The starting design is an antibody Fv that sits against a LysR family transcriptional regulator, its heavy chain along a pair of strands and its light chain reaching from their connecting turn to a nearby helix. All structures and changes in binding described here come from computer prediction rather than laboratory measurement.

Target sequence: MDTRKLKYFLAVVDHDGFNRAAEHLLIAQPSLSQTIASLEKDLGVPLFHRIGRRAILSEAGKELVGPARLVMRDLDAAQSAVQALRGVRSGRLDITTMPSPGI

Starting design: VH: QVQLQQPGAELVKPGASVKLSCKASGYTFTYDNMHWVKQRPGHGLEWIGEIHPEIVKANYNEKIQKKATLTADKSSSTAFMQLSSLTSEDSAVYYCARDSPESPLDVWGAGTTVTVSS VL: DILLTQSPAILSVSPGERVSFSCRASQSVSDNLHWYQQRTNGSPRLLIKYVNMLQSGIPSRFSGSGSGTDFTLSINSVESEDIANYYCQQDYSDPSTFGSGTKLEIK

Folding the sequences together gives this model.
Amino acid sequence: MDTRKLKYFLAVVDHDGFNRAAEHLLIAQPSLSQTIASLEKDLGVPLFHRIGRRAILSEAGKELVGPARLVMRDLDAAQSAVQALRGVRSGRLDITTMPSPGI
Amino acid sequence: QVQLQQPGAELVKPGASVKLSCKASGYTFTYDNMHWVKQRPGHGLEWIGEIHPEIVKANYNEKIQKKATLTADKSSSTAFMQLSSLTSEDSAVYYCARDSPESPLDVWGAGTTVTVSS
Amino acid sequence: DILLTQSPAILSVSPGERVSFSCRASQSVSDNLHWYQQRTNGSPRLLIKYVNMLQSGIPSRFSGSGSGTDFTLSINSVESEDIANYYCQQDYSDPSTFGSGTKLEIK
Repeated sequence: MDTRKLKYFLAVVDHDGFNRAAEHLLIAQPSLSQTIASLEKDLGVPLFHRIGRRAILSEAGKELVGPARLVMRDLDAAQSAVQALRGVRSGRLDITTMPSPGI
Repeated sequence: QVQLQQPGAELVKPGASVKLSCKASGYTFTYDNMHWVKQRPGHGLEWIGEIHPEIVKANYNEKIQKKATLTADKSSSTAFMQLSSLTSEDSAVYYCARDSPESPLDVWGAGTTVTVSS
Repeated sequence: DILLTQSPAILSVSPGERVSFSCRASQSVSDNLHWYQQRTNGSPRLLIKYVNMLQSGIPSRFSGSGSGTDFTLSINSVESEDIANYYCQQDYSDPSTFGSGTKLEIK
């Protein structure tokens, strides 16, 4: 289980289906389906039931949504904390003539 | 081997109902949806609907007059389509086909020929 | 409904020739376009899925291309066993729809 699989899981949830989620993610639908199947294998349970153009959450899928969103939020927070430092240091670099980060 | 078994023919009177069967073997019946497709002589293929056999929920072609009711029996690995209020326009071959996101409609039954006549 | 228009209705070619089947959608279907073969008195058989992915067990002389609204099925060297009707299908939007079909004949 990794953050890419959780991102793809949430895309299917948010876009109400595999075809629309694949379009949003700019990937082929078979690739998305294989990634979700891999996540289901990692967890040992189905996460979706598919009908029409919809992907209906299983009971396990419903339980995963909250935790998966927290993982993605915390990933974003970690990245933003580093970017905030680069913003401050980039402004200081422009003023203080520090050697590289670009060397 | 994955197989979908359908009876070859059904003769039905106008106004009656018929229940068509599609027995699956060679895979886990509840993993993949079952679709139903109509083919009238001289016409192409028309999608009727699909059923999810685990949750027993159907999705129908909303753009045509509803004639079909889809059901599934997990214990016999059999999908069913009941056609009601039959007319001559319902005379056709009716196929069941297995669908998955990875391989859409990859296994088809041989089809059941329904003939509606007095 | 998304209308799939197949042209021409009949293709007549000699053995060994390359042939192409056209399918045009009335609106974008993304990559949700699949091709089926139906021989006389037979059931449809999946040939190509998602525009260009060859189904397991299908000869490599079959290929697919296109995107959005314009799609092509090709046979690079037609054989006598390829005499059939060919259908495109979209499952991008409900209801799923099939094209009108193209009949392949061998001279």

Numbering is sequential along each chain. Binder residues are marked heavy or light, and all others belong to the target. Heavy Asn33 and heavy Glu50 hydrogen-bond to the backbone of Arg50 and Gly52, respectively. Heavy His52 and heavy Ile55 rest against His49, and heavy Lys57 lies near Arg54. Light Asp94 pairs with Arg53, while light Tyr50 and light Met53 cover Pro30 on the helix.

The first variant modeled is heavy K57E with light S96R, and it appears to enhance binding. Heavy Glu57 turns a like-charge encounter with Arg54 into a salt bridge and also touches Ile51. That is the likelier source of the gain, since light Arg96 brings a positive charge near Arg50, but neither substitution is tested alone. Both enter the running best.

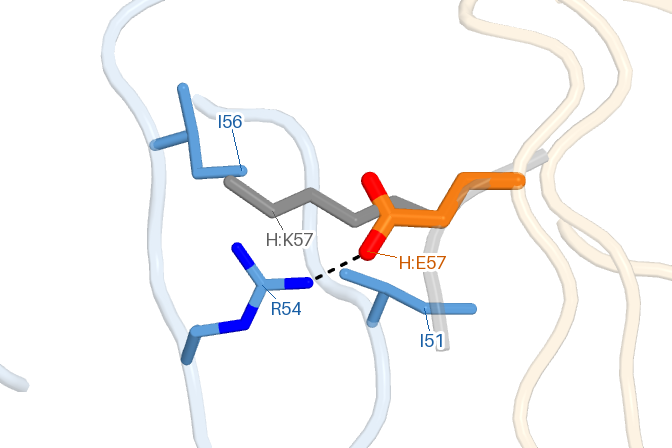
Heavy K57E, with the old side chain in gray, the new one in orange, and target Ile51, Arg54 and Ile56 in blue. Only one of the repeated predictions is pictured each time, with dashes for its possible hydrogen bonds; the description keeps to bonds found in a majority of the models.

Taken together, heavy N59E and light Y50R are predicted to disfavor binding. Heavy Glu59 keeps the contact with Ile51 and adds its own salt bridge to Arg54, but light Arg50 gives up the tyrosine's packing on Pro30. The extra charge pair may not repay that loss.

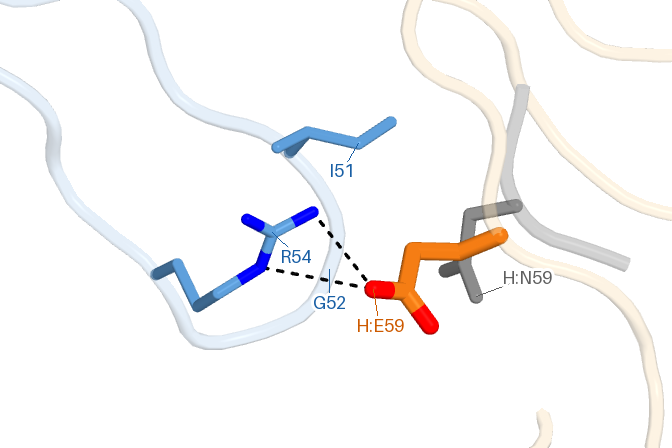
Heavy N59E beside target Ile51, Gly52 and Arg54.

Binding is next evaluated for heavy E50D with heavy S100L, which hurts it in the model. The shorter heavy Asp50 still bonds to the Gly52 backbone but no longer lies against Ile51, a plausible cost. Heavy Leu100 finds no steady partner where the serine grazed Arg50.

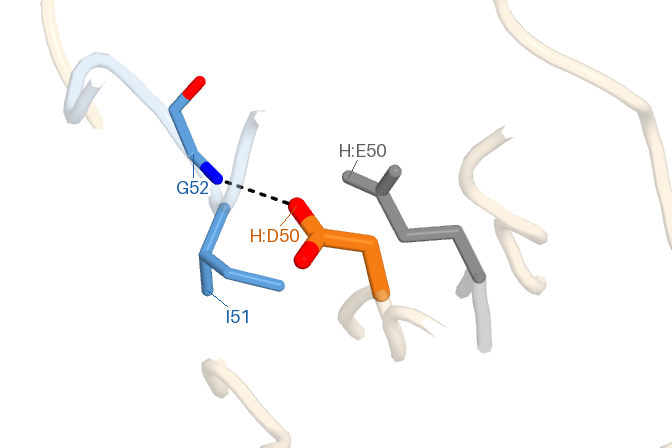
Heavy E50D beside target Ile51 and Gly52.

For heavy P101I with light N32Q and light Y50R, the prediction is essentially no change from the running best, which is retained. Heavy residue 101 trades Arg50 for Ala37, light Gln32 remains marginal, and light Arg50 leaves Pro30 to brush Gln34. Losing the tyrosine is apparently tolerable, or compensated, in this combination.

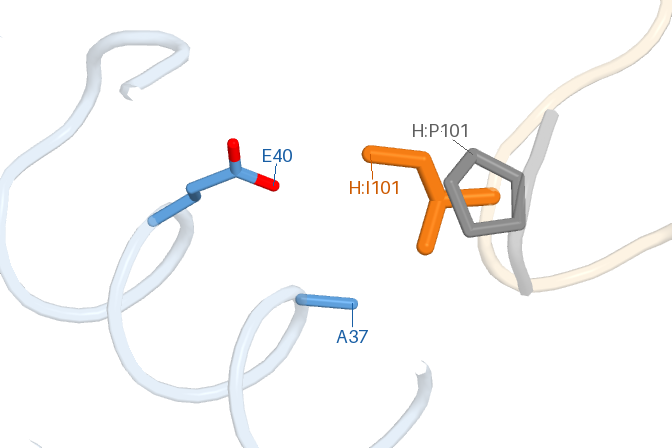
Heavy P101I near target Ala37 and Glu40, with the old binder laid onto the new pose.

Modeled next are heavy E50W, light Y50I and light Y92E, which appear to impair binding severely. No reliable bound arrangement emerges, so the new contacts are unknown. Tryptophan may be too bulky for the spot where heavy Glu50 meets Ile51 and Gly52, and it cannot accept a hydrogen bond as a carboxylate does.

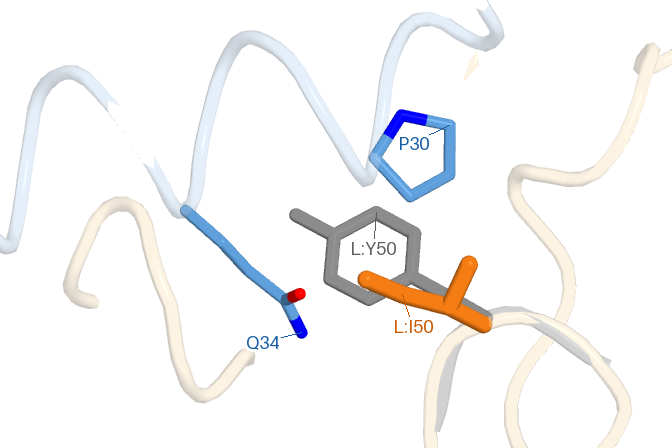
Light Y50I near target Pro30 and Gln34, with the variant laid onto the earlier design's pose.

As a pair, heavy E57W and heavy S100Y are expected to weaken binding. Heavy Trp57 reaches Ile56 but surrenders both the Ile51 contact and the Arg54 salt bridge, while heavy Tyr100 makes no lasting contact. Added hydrophobic surface seems a poor exchange for a matched charge here.

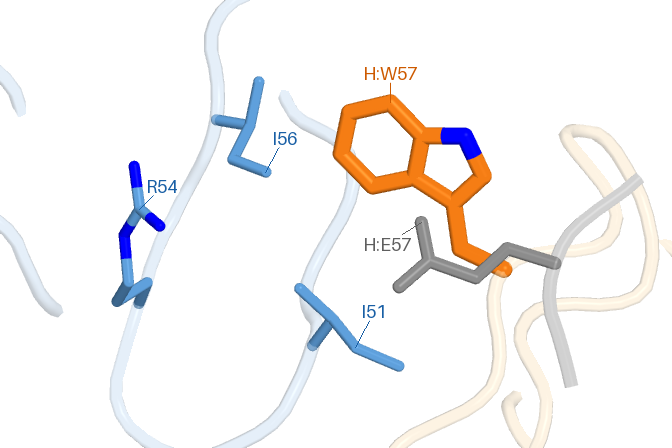
Heavy E57W among target Ile51, Arg54 and Ile56.

Evaluation of heavy E50Q with heavy S100F shows a large loss in predicted binding, and the Fv cannot be placed with confidence. Glutamine preserves the length of heavy Glu50 without its charge, which could weaken the bond to Gly52. The phenylalanine might equally disturb its own loop.

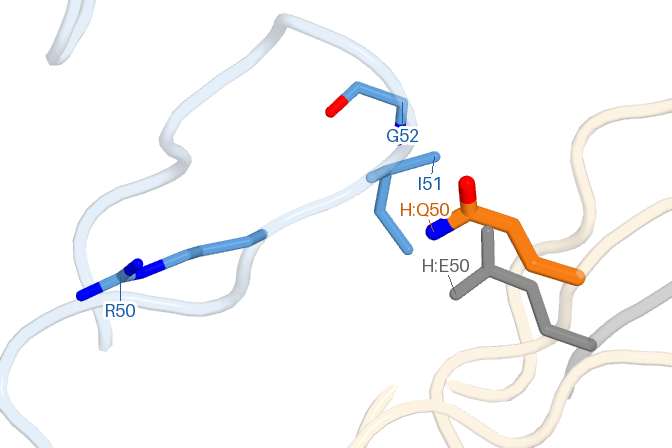
Heavy E50Q beside target Arg50, Ile51 and Gly52.

Heavy N33W with heavy I55K gives a steep computed regression from the running best. The substitutions remove an amide bonded to the Arg50 backbone and a hydrophobic contact with His49. Either loss could matter, and there is no trustworthy complex to distinguish them.

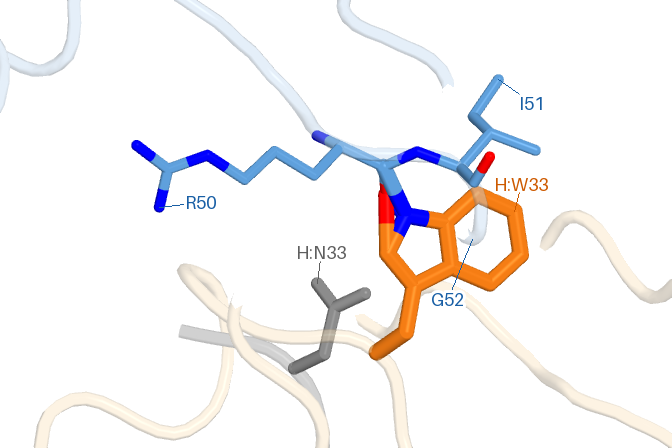
Heavy N33W beside target Arg50, Ile51 and Gly52.

When heavy H52F, light Y92F and light D94E are modeled, they appear to impair binding greatly, leaving the docking uncertain. Phenylalanine cannot reproduce the hydrogen bond from heavy His52 to His49. This is a reasonable suspect, as the two light residues make only glancing contacts in the running best.

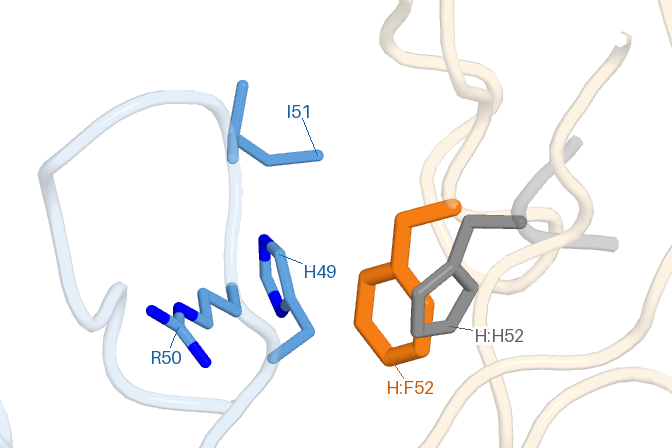
Heavy H52F beside target His49, Arg50 and Ile51.

In combination, heavy E57G and light Y50Q disfavor predicted binding. Glycine forfeits the Arg54 salt bridge and most of the contact with Ile51. Light Gln50 exchanges Pro30 packing for a hydrogen bond to Gln34, and the backbone bond between light Asp91 and Arg53 disappears. The result again suggests that heavy Glu57 is useful.

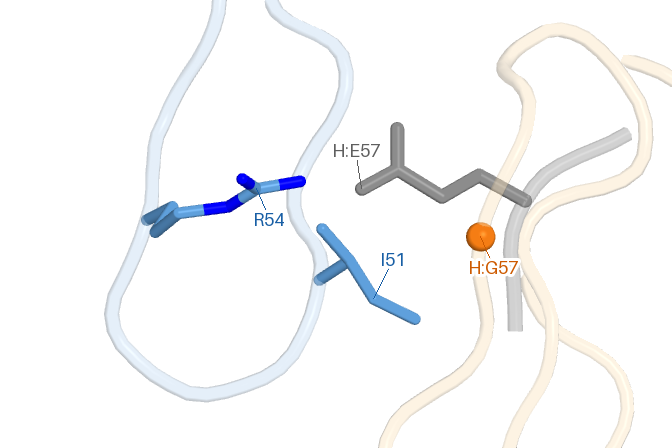
Heavy E57G beside target Ile51 and Arg54.

Binding is computed for heavy P101W with light N32Q, which neither helps nor hurts appreciably. Where proline touched only Arg50, heavy Trp101 also meets Phe18 and Phe48 and hydrogen-bonds to Glu40. Light Gln32 stays peripheral. The contacts do not explain the absence of a gain, and the running best stands.

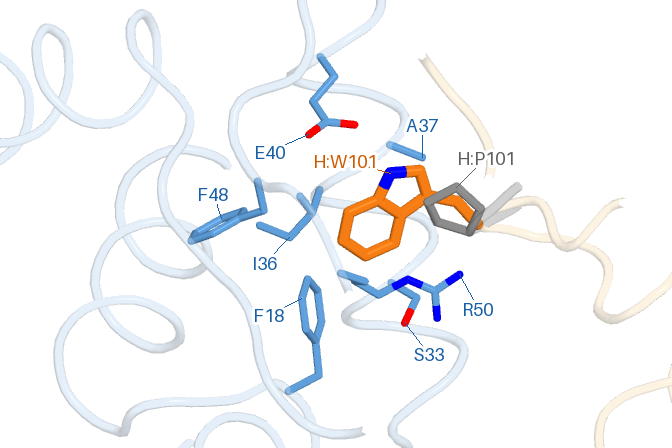
Heavy P101W among target residues including Phe18, Glu40, Phe48 and Arg50.

For heavy E50W, heavy N59I and heavy P101A, the prediction is a large step back from the running best, with no dependable placement. The replaced residues all contacted the stretch from Arg50 to Gly52. Crowding by heavy Trp50 is again plausible, though its effect is not isolated.

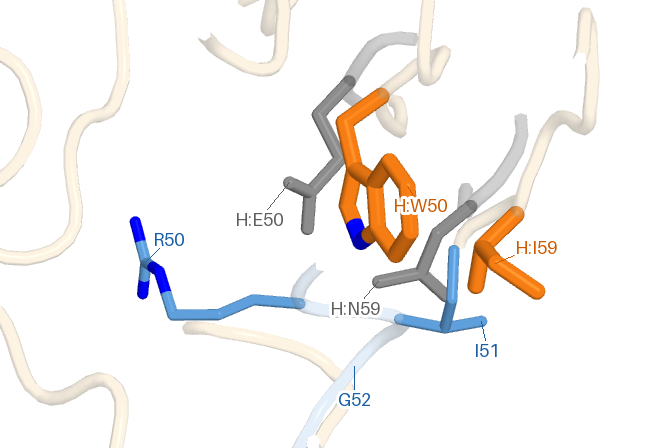
Heavy E50W and heavy N59I beside target Arg50, Ile51 and Gly52.

The next variant modeled carries light Y92A, light D94S and light P95M, and it appears to strengthen binding. In place of two glancing contacts, light Ala92 makes a backbone hydrogen bond with Arg53 and light Ser94 settles against Gly52. Light Met95, like the proline, has no steady partner, but light Arg96 now bonds to the Gly52 backbone. Smaller side chains may let this loop fit the target's turn more closely. All three substitutions are carried forward.

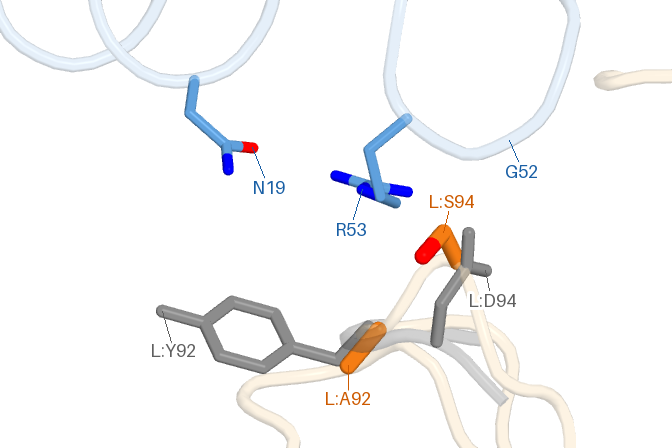
Light D94S and light Y92A beside target Asn19, Gly52 and Arg53.

Taken together, heavy P101E and light D31N are predicted to weaken binding. The positions keep their respective contacts with Arg50 and Pro30, so packing offers no explanation. The new carboxylate forms no salt bridge with Arg50 and might be poorly accommodated near Glu40.

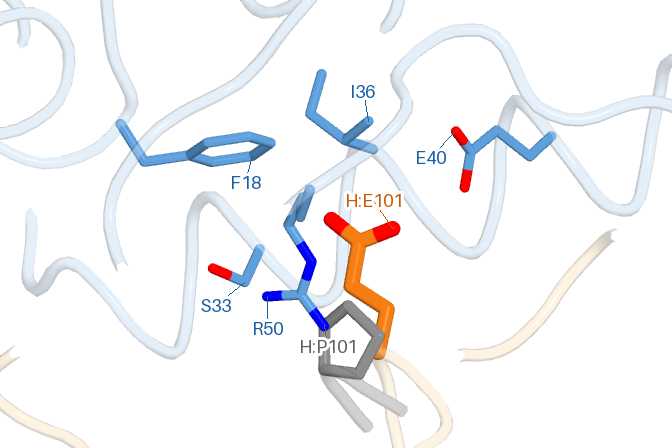
Heavy P101E among target residues including Phe18, Glu40 and Arg50.

Binding is evaluated for heavy Y31W with heavy P101Q, which helps it in the model. Heavy Trp31 loses the tyrosine's hydrogen bond to the Gly44 backbone but extends its packing from Val45 and Pro46 to Glu40 and Gly44. Heavy Gln101 simply maintains contact with Arg50, so the broader ring is the likelier contributor. The pair joins the running best.

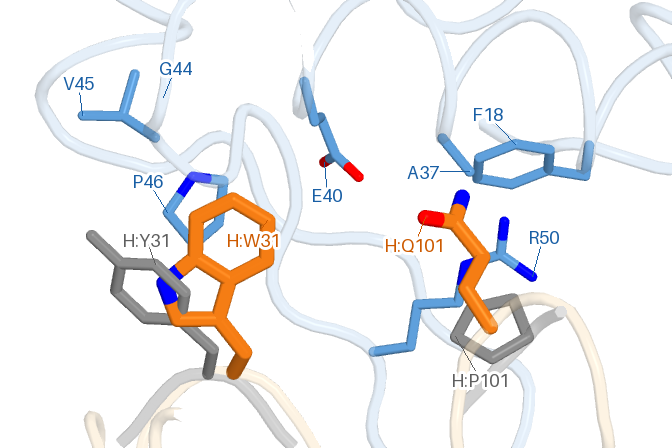
Heavy Y31W and heavy P101Q with target residues including Glu40, Gly44, Val45, Pro46 and Arg50.

Heavy A58M with heavy Q101S yields no clear computed change from the running best and is not kept. Heavy Met58 only skims Ile51, as the alanine did, and heavy Ser101 loosens the contact with Arg50. Close packing by the glutamine therefore seems dispensable.

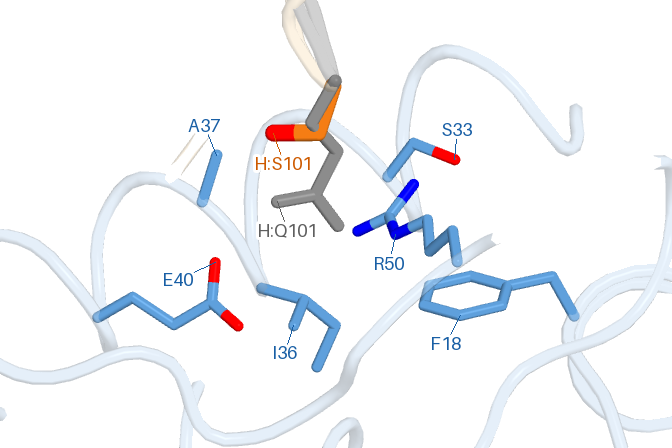
Heavy Q101S among target residues including Ser33, Ala37 and Arg50.

Modeled together, heavy E50Y, heavy A58W and light N32L appear to impair binding sharply, and no convincing complex forms. An aromatic ring again replaces the glutamate that bonds to Gly52, while a second large ring may crowd Ile51. Light Asn32 had little contact to lose.

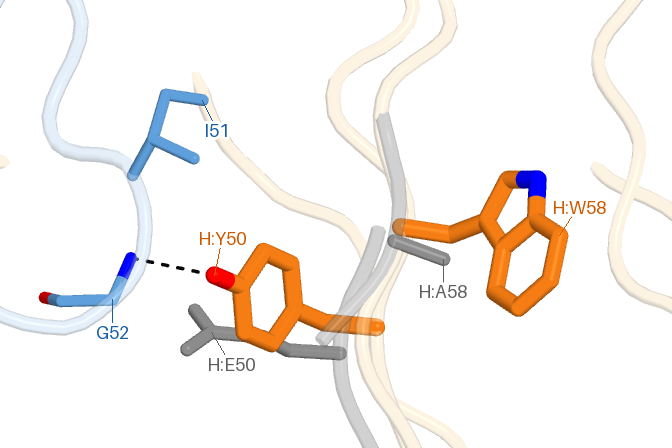
Heavy E50Y and heavy A58W beside target Ile51 and Gly52.

The best design overall combines heavy Y31W, K57E and P101Q with light Y92A, D94S, P95M and S96R. It is predicted to bind far better than the starting design, with moderate confidence in the modeled interface.

Final design: VH: QVQLQQPGAELVKPGASVKLSCKASGYTFTWDNMHWVKQRPGHGLEWIGEIHPEIVEANYNEKIQKKATLTADKSSSTAFMQLSSLTSEDSAVYYCARDSQESPLDVWGAGTTVTVSS VL: DILLTQSPAILSVSPGERVSFSCRASQSVSDNLHWYQQRTNGSPRLLIKYVNMLQSGIPSRFSGSGSGTDFTLSINSVESEDIANYYCQQDASSMRTFGSGTKLEIK

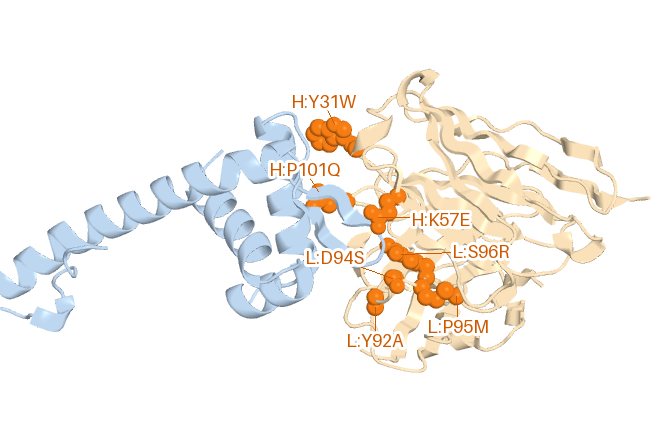
The final complex, with the target in pale blue, the binder in pale orange, and side chains that differ from the start as orange spheres.

The predictions favor a binder that closely complements the target from His49 to Arg54, although every preference is inferred from grouped substitutions. The core is heavy Glu50, with the reach to meet both Ile51 and the Gly52 backbone, and heavy Glu57, whose charge matches Arg54. Heavy Asn33 and heavy His52 supply compact hydrogen-bonding groups, supported by hydrophobic heavy Ile55. At the turn, the favored arrangement has small residues at light 92 and 94, with light Arg96 bonding to the backbone. A broad aromatic ring at heavy 31 suits the loop from Gly44 to Pro46.

The same predictions argue against replacing heavy Glu50, removing the acid at heavy 57, enlarging heavy Ser100, or putting hydrophobic rings at heavy 33 and 52. No variant that replaces light Tyr50 over Pro30 improves on the running best. Heavy 101 accepts side chains of very different sizes, though an acid there is suspect, and extra contacts at that position do not by themselves promise stronger predicted binding.